Biochemist: Which surface of this IS200/IS605 family transposase does the minibinder cover? These are the sequences.

Target: MEYEHKNHSKFLLMYHVIFVCKYRKKILEPLNAELKQTIHDIEKESDFEILEMETDKDHIHMLIKSEPKVSVVSIVRKLKQETTNRLWKSQGNYLKRYYWGEKTLWSDGYFASTIGNVSKEIAEAYIRNQG

Starting binder: MKKLSDKEIDKVAEKVSKQLDEGLEDAPIKELIDIGLKVMKDALKKYGVDIDEAVSELMFKPSDDDDTEEDIKAWFRIFVTYMFKTLLKLKNNQ

Structure prediction before any mutation:
């Protein structure tokens, strides 16, 4: 039998954010898999979901689903702080080659947008269609 | 409204990216958001996406000591282009 929810459209906010590596160092390629896993681990402890993330050598793009009560600023702060802390614990020897004077990872700047009024059904279709 | 293939979305996004590059070249930093929204609004209009309804907030925080003006414009162009693609993909799934 089915476990069909007779769901009404659910209000959903999506945040598109970019973090840039401090001093635009091109350091993410060897860290890609661990950075993504670290972000997923943080997601498990958080009230937001990571719908998509793509890394390049010096930045990461993320699409984040959240309820309206959770601000993008708080999400950005948590992700930057936690990824920095955790990656320095596991990859400190690699990171200190680039940031030997301090434990940093991300520029303190960011770009973000809020995409609202997307139903749960539409958001799930979007995720399924990402290759 | 007809459904766009990924290839068609990429082509339109490339045009948006070039238009942004031209519009941002000599623009003061304080105007970047307005320029980005206008370019997207014009480009999304024929696909039935109303940017005033679809995007409730667009923001950036440059790093004062880490970004040149050219860096800020380049990252803004990349960011807006990606957001444009996301909006079209969301429309495809309606």
């Amino acid at each position: 039998m089915e476990y069909e929810h007779k769901n009404h459209s659910k209000f959903l906010l999506m945040y598109h954010v970019i973090f840039v590596c401090k001093y635009r160092k091109k350091i993410l390629e060897p860290l890609n898999a661990e950075l993504k896993q670290t972000i997923h681990d943080i997601e498990k402890e958080s009230d937001f979901e990571i719908l998509e993330m793509e890394t390049d050598k010096d930045h990461i793009h993320m699409l984040i689903k959240s309820e309206p009560k959770v601000s993008v600023v708080s999400i950005v702060r948590k992700l930057k702080q936690e990824t920095t802390n955790r990656l320095w614990k596991s990859q400190g020897n690699y990171l200190k080659r680039y940031y030997w004077g301090e434990k940093t990872l991300w520029s303190d700047g960011y770009f973000a947008s809020t995409i609202g009024n997307v139903s749960k059904e539409i958001a799930e279709a979007y995720i399924r269609n990402q290759g | 409204m007809k459904k766009l293939s990924d290839k068609e979305i990429d082509k339109v996004a490339e045009k948006v990216s070039k238009q942004l590059d031209e519009g941002l070249e000599d623009a003061p930093i304080k105007e970047l958001i307005d320029i980005g929204l206008k370019v997207m609004k014009d480009a999304l209009k024929k696909y039935g996406v109303d940017i005033d309804e679809a995007v409730s907030e667009l923001m950036f925080k440059p790093s004062d000591d880490d970004d040149t003006e050219e860096d800020i414009k380049a990252w803004f162009r990349i960011f807006v282009t990606y957001m444009f693609k996301t909006l079209l993909k969301l429309k495809n799934n309606q």

Structural biologist: It covers a sheet face and the neighboring loops and helix. A binder strand pairs with the target's edge strand around Phe111, an acidic binder loop meets target Arg24, and the binder's third helix lies across the sheet. Every structure and outcome here is computed, and none is measured.

Biochemist: What do the binder mutations E57K and K61H do?

Structural biologist: Both sit in the strand, where Glu57 pairs with target Thr114, and Lys61 pairs with target Tyr110 and touches Gly109. The mutant ranks about level with the start, which remains the incumbent. Backbone pairing survives and Lys57 gains a salt bridge to target Glu2, perhaps offset by hydrogen bonds lost from the binder's loop.

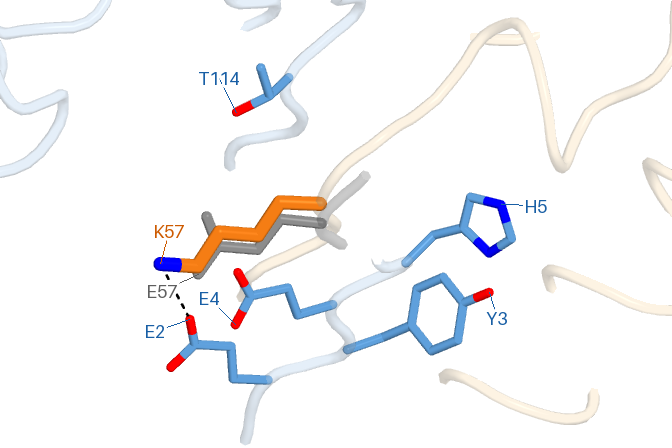
E57K near target Glu2 and Thr114, with the old side chain gray, the new one orange and target residues blue. Here and below, any dashes link polar atoms that lie close in one sampled model; the text goes by what most predictions agree on, which may be fewer bonds.

Biochemist: And I72L with L87F?

Structural biologist: In the helix, Ile72 grazes target Phe111 and Leu87 rests on target Ile115. This mutant ranks worse. Both keep their partners, but binder Thr86 and Leu90 lose packing, so the larger ring may disturb its neighbors.

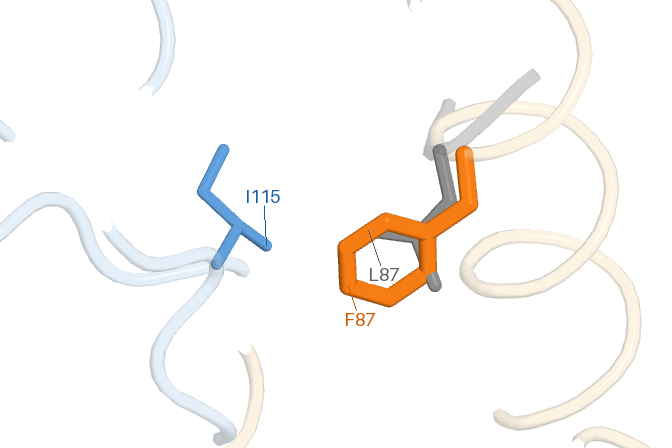
L87F beside target Ile115.

Biochemist: What about W75L and F79N?

Structural biologist: Both aromatics face the sheet, Trp75 against target Val20, Asp58, His59 and Phe111, and Phe79 against target His16, Ile18 and Phe111 through Ser113. The pair ranks better and joins the incumbent. Leu75 keeps Val20 and Phe111, while Asn79 hydrogen-bonds to Ser113 and the His16 backbone. Binder Ile72 and Ile78 gain packing, suggesting that smaller side chains let the helix settle.

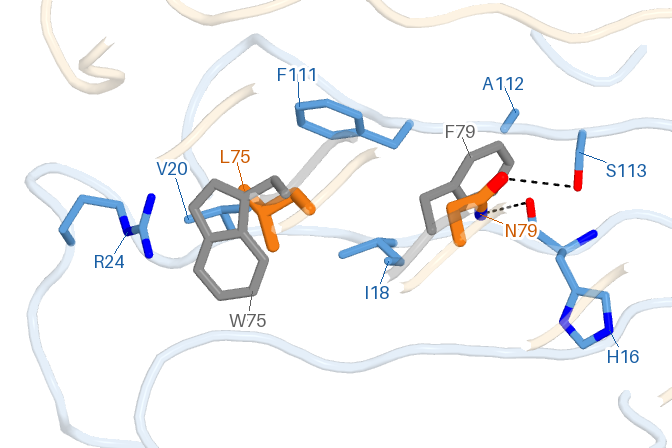
F79N and W75L among target His16, Val20, Phe111 and Ser113.

Biochemist: How do D66Y and D71Q fare?

Structural biologist: Asp66, in the loop, hydrogen-bonds to target Ser107 and the Tyr23 backbone, and Asp71, in the helix, forms a salt bridge with target Arg24. Replacing both is predicted to be very harmful. Those bonds vanish and the new residues hardly reach the target. This basic patch probably favors acidic partners.

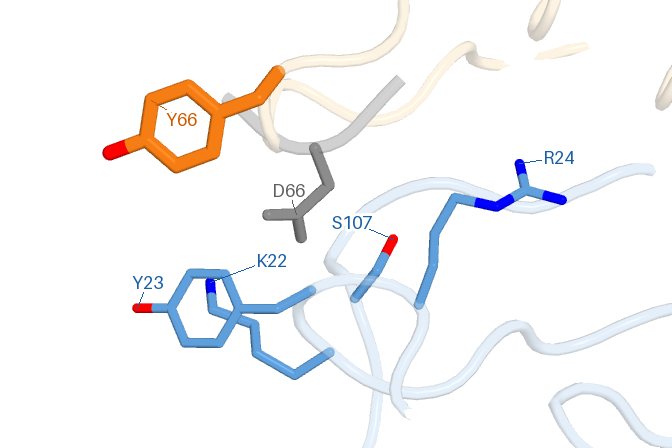
D66Y near target Tyr23 and Ser107.

Biochemist: Suppose we take K61A and I78A.

Structural biologist: Lys61 lies against target Gly109 and Tyr110, and Ile78, in the helix, against target Ile18. The mutant ranks worse. Ala61 still pairs with Tyr110, but Ala78 scarcely reaches Ile18, so lost hydrophobic packing is a plausible cause.

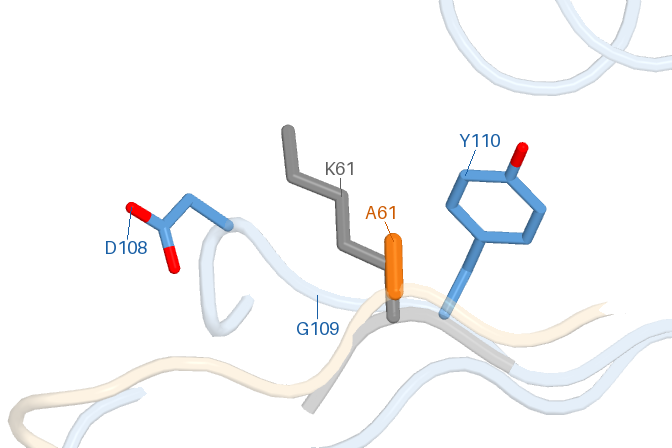
K61A beside target Gly109 and Tyr110.

Biochemist: What happens with M59I and F60W?

Structural biologist: In the strand, Met59 touches target Val72, Tyr110 and Ala112, and Phe60 meets target Phe111. Far worse is how this one ranks. Ile59 keeps its backbone bond but packs only against Tyr110. Trp60 retains Phe111 while binder Ile72 loses it, so the larger ring may crowd that spot.

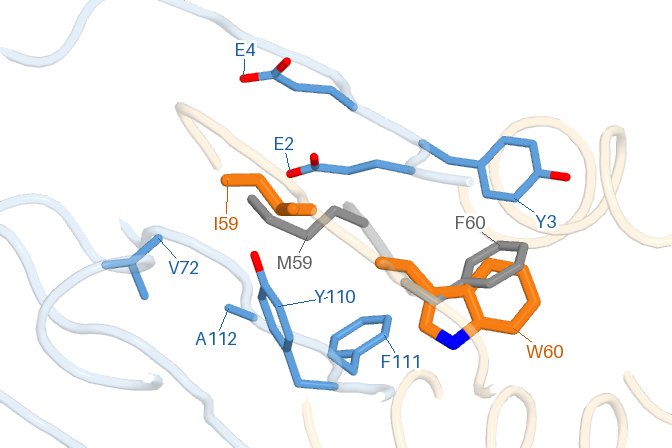
M59I and F60W near target Val72, Tyr110, Phe111 and Ala112.

Biochemist: And L87I with K89R?

Structural biologist: Along the helix, Leu87 contacts target Ile115 and Lys89 contacts target Tyr126. These mutations are predicted to be strongly harmful. Arg89 keeps its partner, but Ile87 has no stable contact, and packing loosens elsewhere on the helix. Isoleucine branches close to the backbone and may fit poorly here.

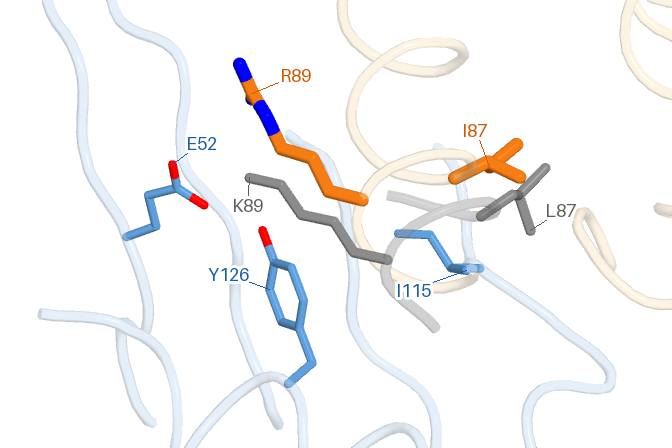
K89R and L87I near target Tyr126 and Ile115.

Biochemist: What of L75T and L87W?

Structural biologist: Leu75 covers target Val20 and Phe111, and Leu87 sits on target Ile115. The mutant ranks far worse. Thr75 loses both partners, Trp87 extends to target Val118, and the binder shifts. Too little hydrophobic bulk at one site or too much at the other could unseat it.

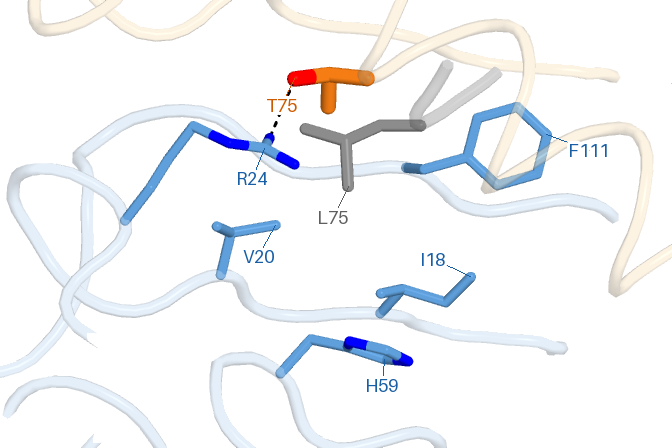
L75T near target Val20, Arg24 and Phe111.

Biochemist: How about E57S and T86W?

Structural biologist: Glu57 pairs with target Thr114, while Thr86, in the helix, hydrogen-bonds to target His16 and touches Ile115 and Tyr126. This ranks well below the incumbent. Ser57 adds bonds to Thr114 and Trp86 reaches target Met14 and Leu63, but the His16 bond goes and the binder moves. The ring may wedge the helix out of place.

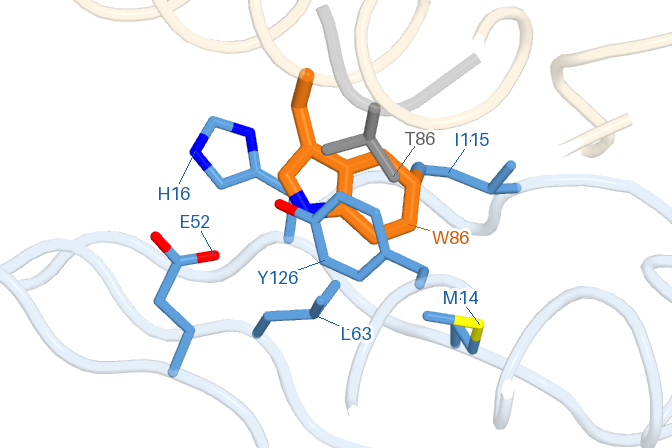
T86W among target Met14, His16, Leu63 and Tyr126.

Biochemist: What does E57K do alongside D66Q?

Structural biologist: Glu57 bonds through its backbone to target Thr114, and Asp66 to target Tyr23 and Ser107. The combination is predicted to be harmful. Lys57 again finds target Glu2, and Gln66 keeps the Tyr23 bond but loses Ser107. Since E57K was tolerated earlier, I suspect the neutral glutamine.

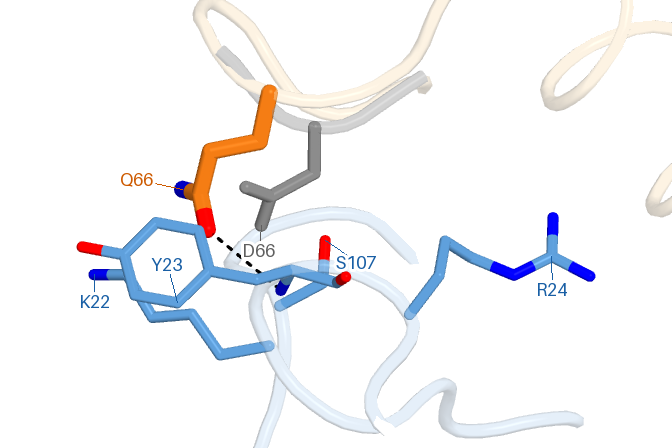
D66Q beside target Lys22, Tyr23 and Ser107.

Biochemist: And M59E with K61H?

Structural biologist: Met59 lies against target Val72, Tyr110 and Ala112, and Lys61 against target Gly109 and Tyr110. This mutant ranks better, becoming the incumbent. Both retain their backbone pairing, and although Glu59 packs less widely, His61 adds a hydrogen bond to Tyr110. Polar contacts may suit this edge, though neither mutation can take sole credit.

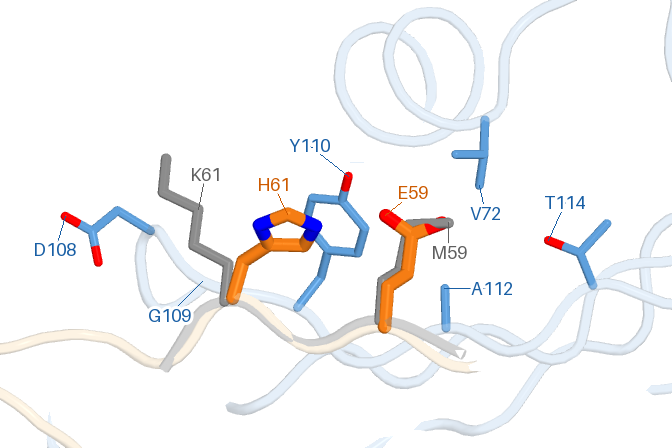
M59E and K61H near target Tyr110 and Ala112.

Biochemist: What comes of N79A and K89Y?

Structural biologist: Asn79 hydrogen-bonds to target His16 and Ser113, and Lys89 lies on target Tyr126. The prediction is that they are very harmful. Ala79 touches target Ile18 and Phe111 but cannot make those bonds, Tyr89 only brushes Tyr126, and the binder shifts. Losing the polar anchor probably contributes.

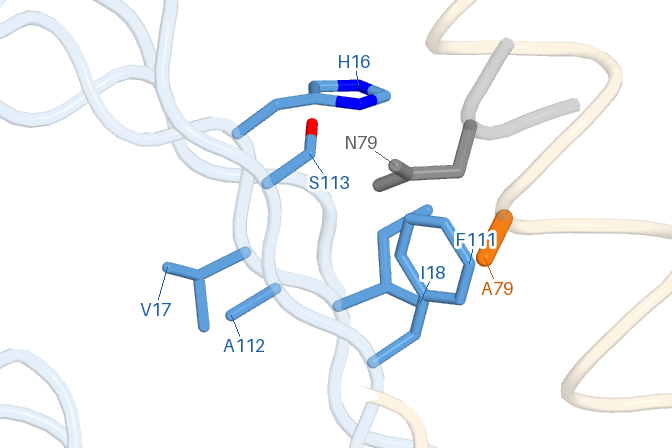
N79A near target His16, Ile18, Phe111 and Ser113.

Biochemist: How do Y82S and N93L compare?

Structural biologist: In the helix, Tyr82 touches target His16 and His61 and bonds to target Glu54. Asn93 touches target Ala125 and bonds to Asn129. The mutant ranks better, so both mutations carry forward. Ser82 keeps only His16, while Leu93 spreads over target Ile122, Ala125 and Tyr126. That greasy patch likely suits leucine, though shrinking position 82 may also help.

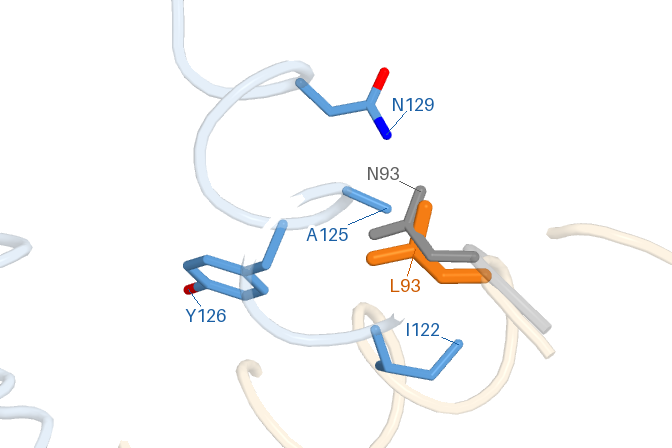
N93L beside target Ile122, Ala125, Tyr126 and Asn129.

Biochemist: And E57K with D66E?

Structural biologist: Glu57 still pairs with target Thr114. Asp66 now has a salt bridge to target Lys22 besides its Tyr23 and Ser107 bonds. The pair is predicted to be harmless, with no clear gain, so the incumbent stays. Lys57 keeps the pairing and Glu66 keeps all those bonds, suggesting that charge matters more than length at 66.

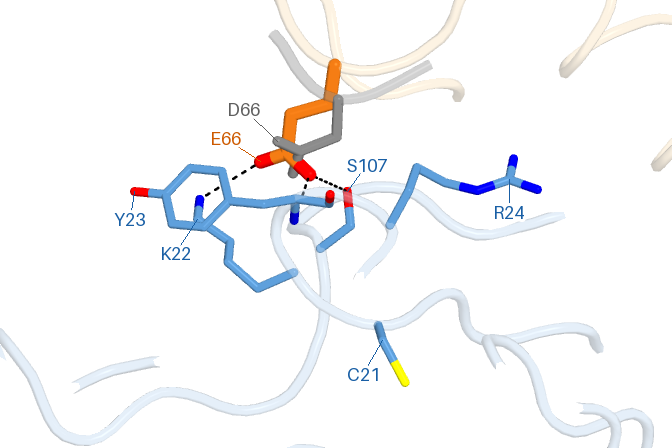
D66E near target Lys22, Tyr23 and Ser107.

Biochemist: What about S56V and D71F?

Structural biologist: Ser56, in the strand, pairs with and nestles against target Thr114, and Asp71 holds target Arg24. This mutant ranks far worse. No reliable binding arrangement is predicted, so its contacts can't be read. Losing the salt bridge is one possible cause.

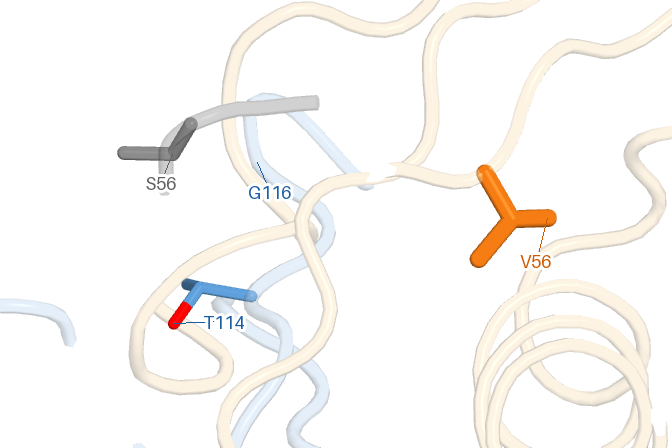
S56V, overlaid on the earlier design's pose, near target Thr114 and Gly116.

Biochemist: Suppose we take N79F and L93A.

Structural biologist: Asn79 bonds to target His16 and Ser113, and Leu93 covers target Ile122, Ala125 and Tyr126. Together the mutations are predicted to be severely harmful. Phe79 packs broadly without the hydrogen bonds, and Ala93 loses Ile122. Either loss could explain it.

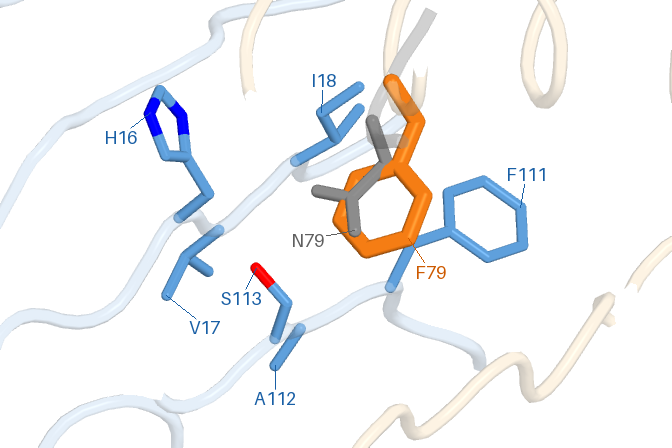
N79F among target His16, Ile18, Phe111 and Ser113.

Biochemist: What do E53S and S56T give?

Structural biologist: Glu53, just before the strand, bonds through its backbone to target Asn117, and Ser56 sits against target Thr114. The result ranks far worse. Ser53 has no lasting contact, and Thr56 keeps its pairing but loses packing. Like valine, threonine is branched, which may be awkward here.

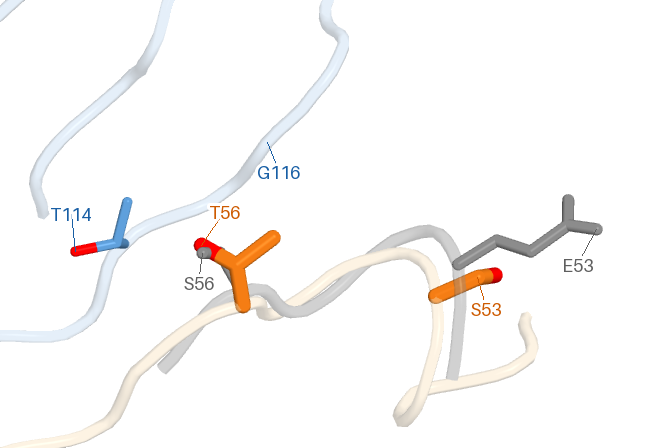
S56T and E53S, with target Thr114 and Gly116.

Biochemist: And E53R with I72F?

Structural biologist: Glu53 has its bond to target Asn117, and Ile72 rests on target Phe111. This mutant ranks far below the incumbent. Both contacts persist, so they explain little, although binder Asp66 loses its salt bridge to target Lys22.

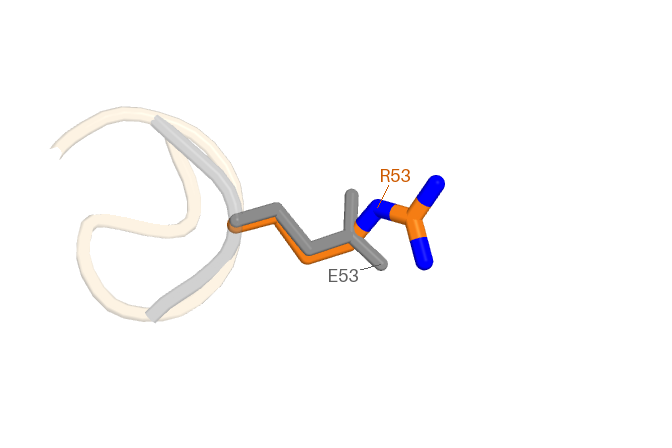
E53R, with no target residue close enough to draw.

Biochemist: Which design comes out best overall?

Structural biologist: The one carrying W75L, F79N, M59E, K61H, Y82S and N93L. It ranks far better than the start, with a confidently predicted interface.

Final binder: MKKLSDKEIDKVAEKVSKQLDEGLEDAPIKELIDIGLKVMKDALKKYGVDIDEAVSELEFHPSDDDDTEEDIKALFRINVTSMFKTLLKLKNLQ

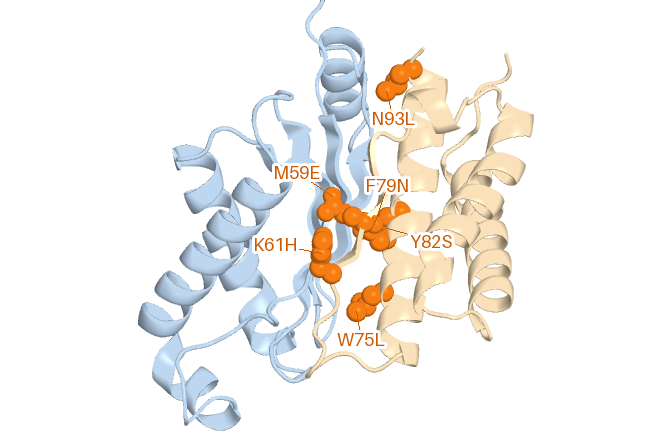
The whole final complex, target pale blue and binder pale orange, with side chains that differ from the start as orange spheres.

Biochemist: So what does this target want from a binder?

Structural biologist: The predictions favor a strand paired along target Tyr110 to Thr114, with binder Ser56, Glu59, Phe60 and His61, and some freedom at 57. They favor acids at binder 66 and 71, facing target Lys22 and Arg24. On the helix, they favor Asn79 bonding to target His16 and Ser113, small polar residues at 82 and 86, and aliphatic ones at 72, 75, 78, 87 and 93 over the hydrophobic patches.

They disfavor removing those acids, branching at 56, aromatics at 72, 79, 86 or 87, and trimming the hydrophobic contacts too far. Because the mutations came in pairs, each single-position preference remains an inference.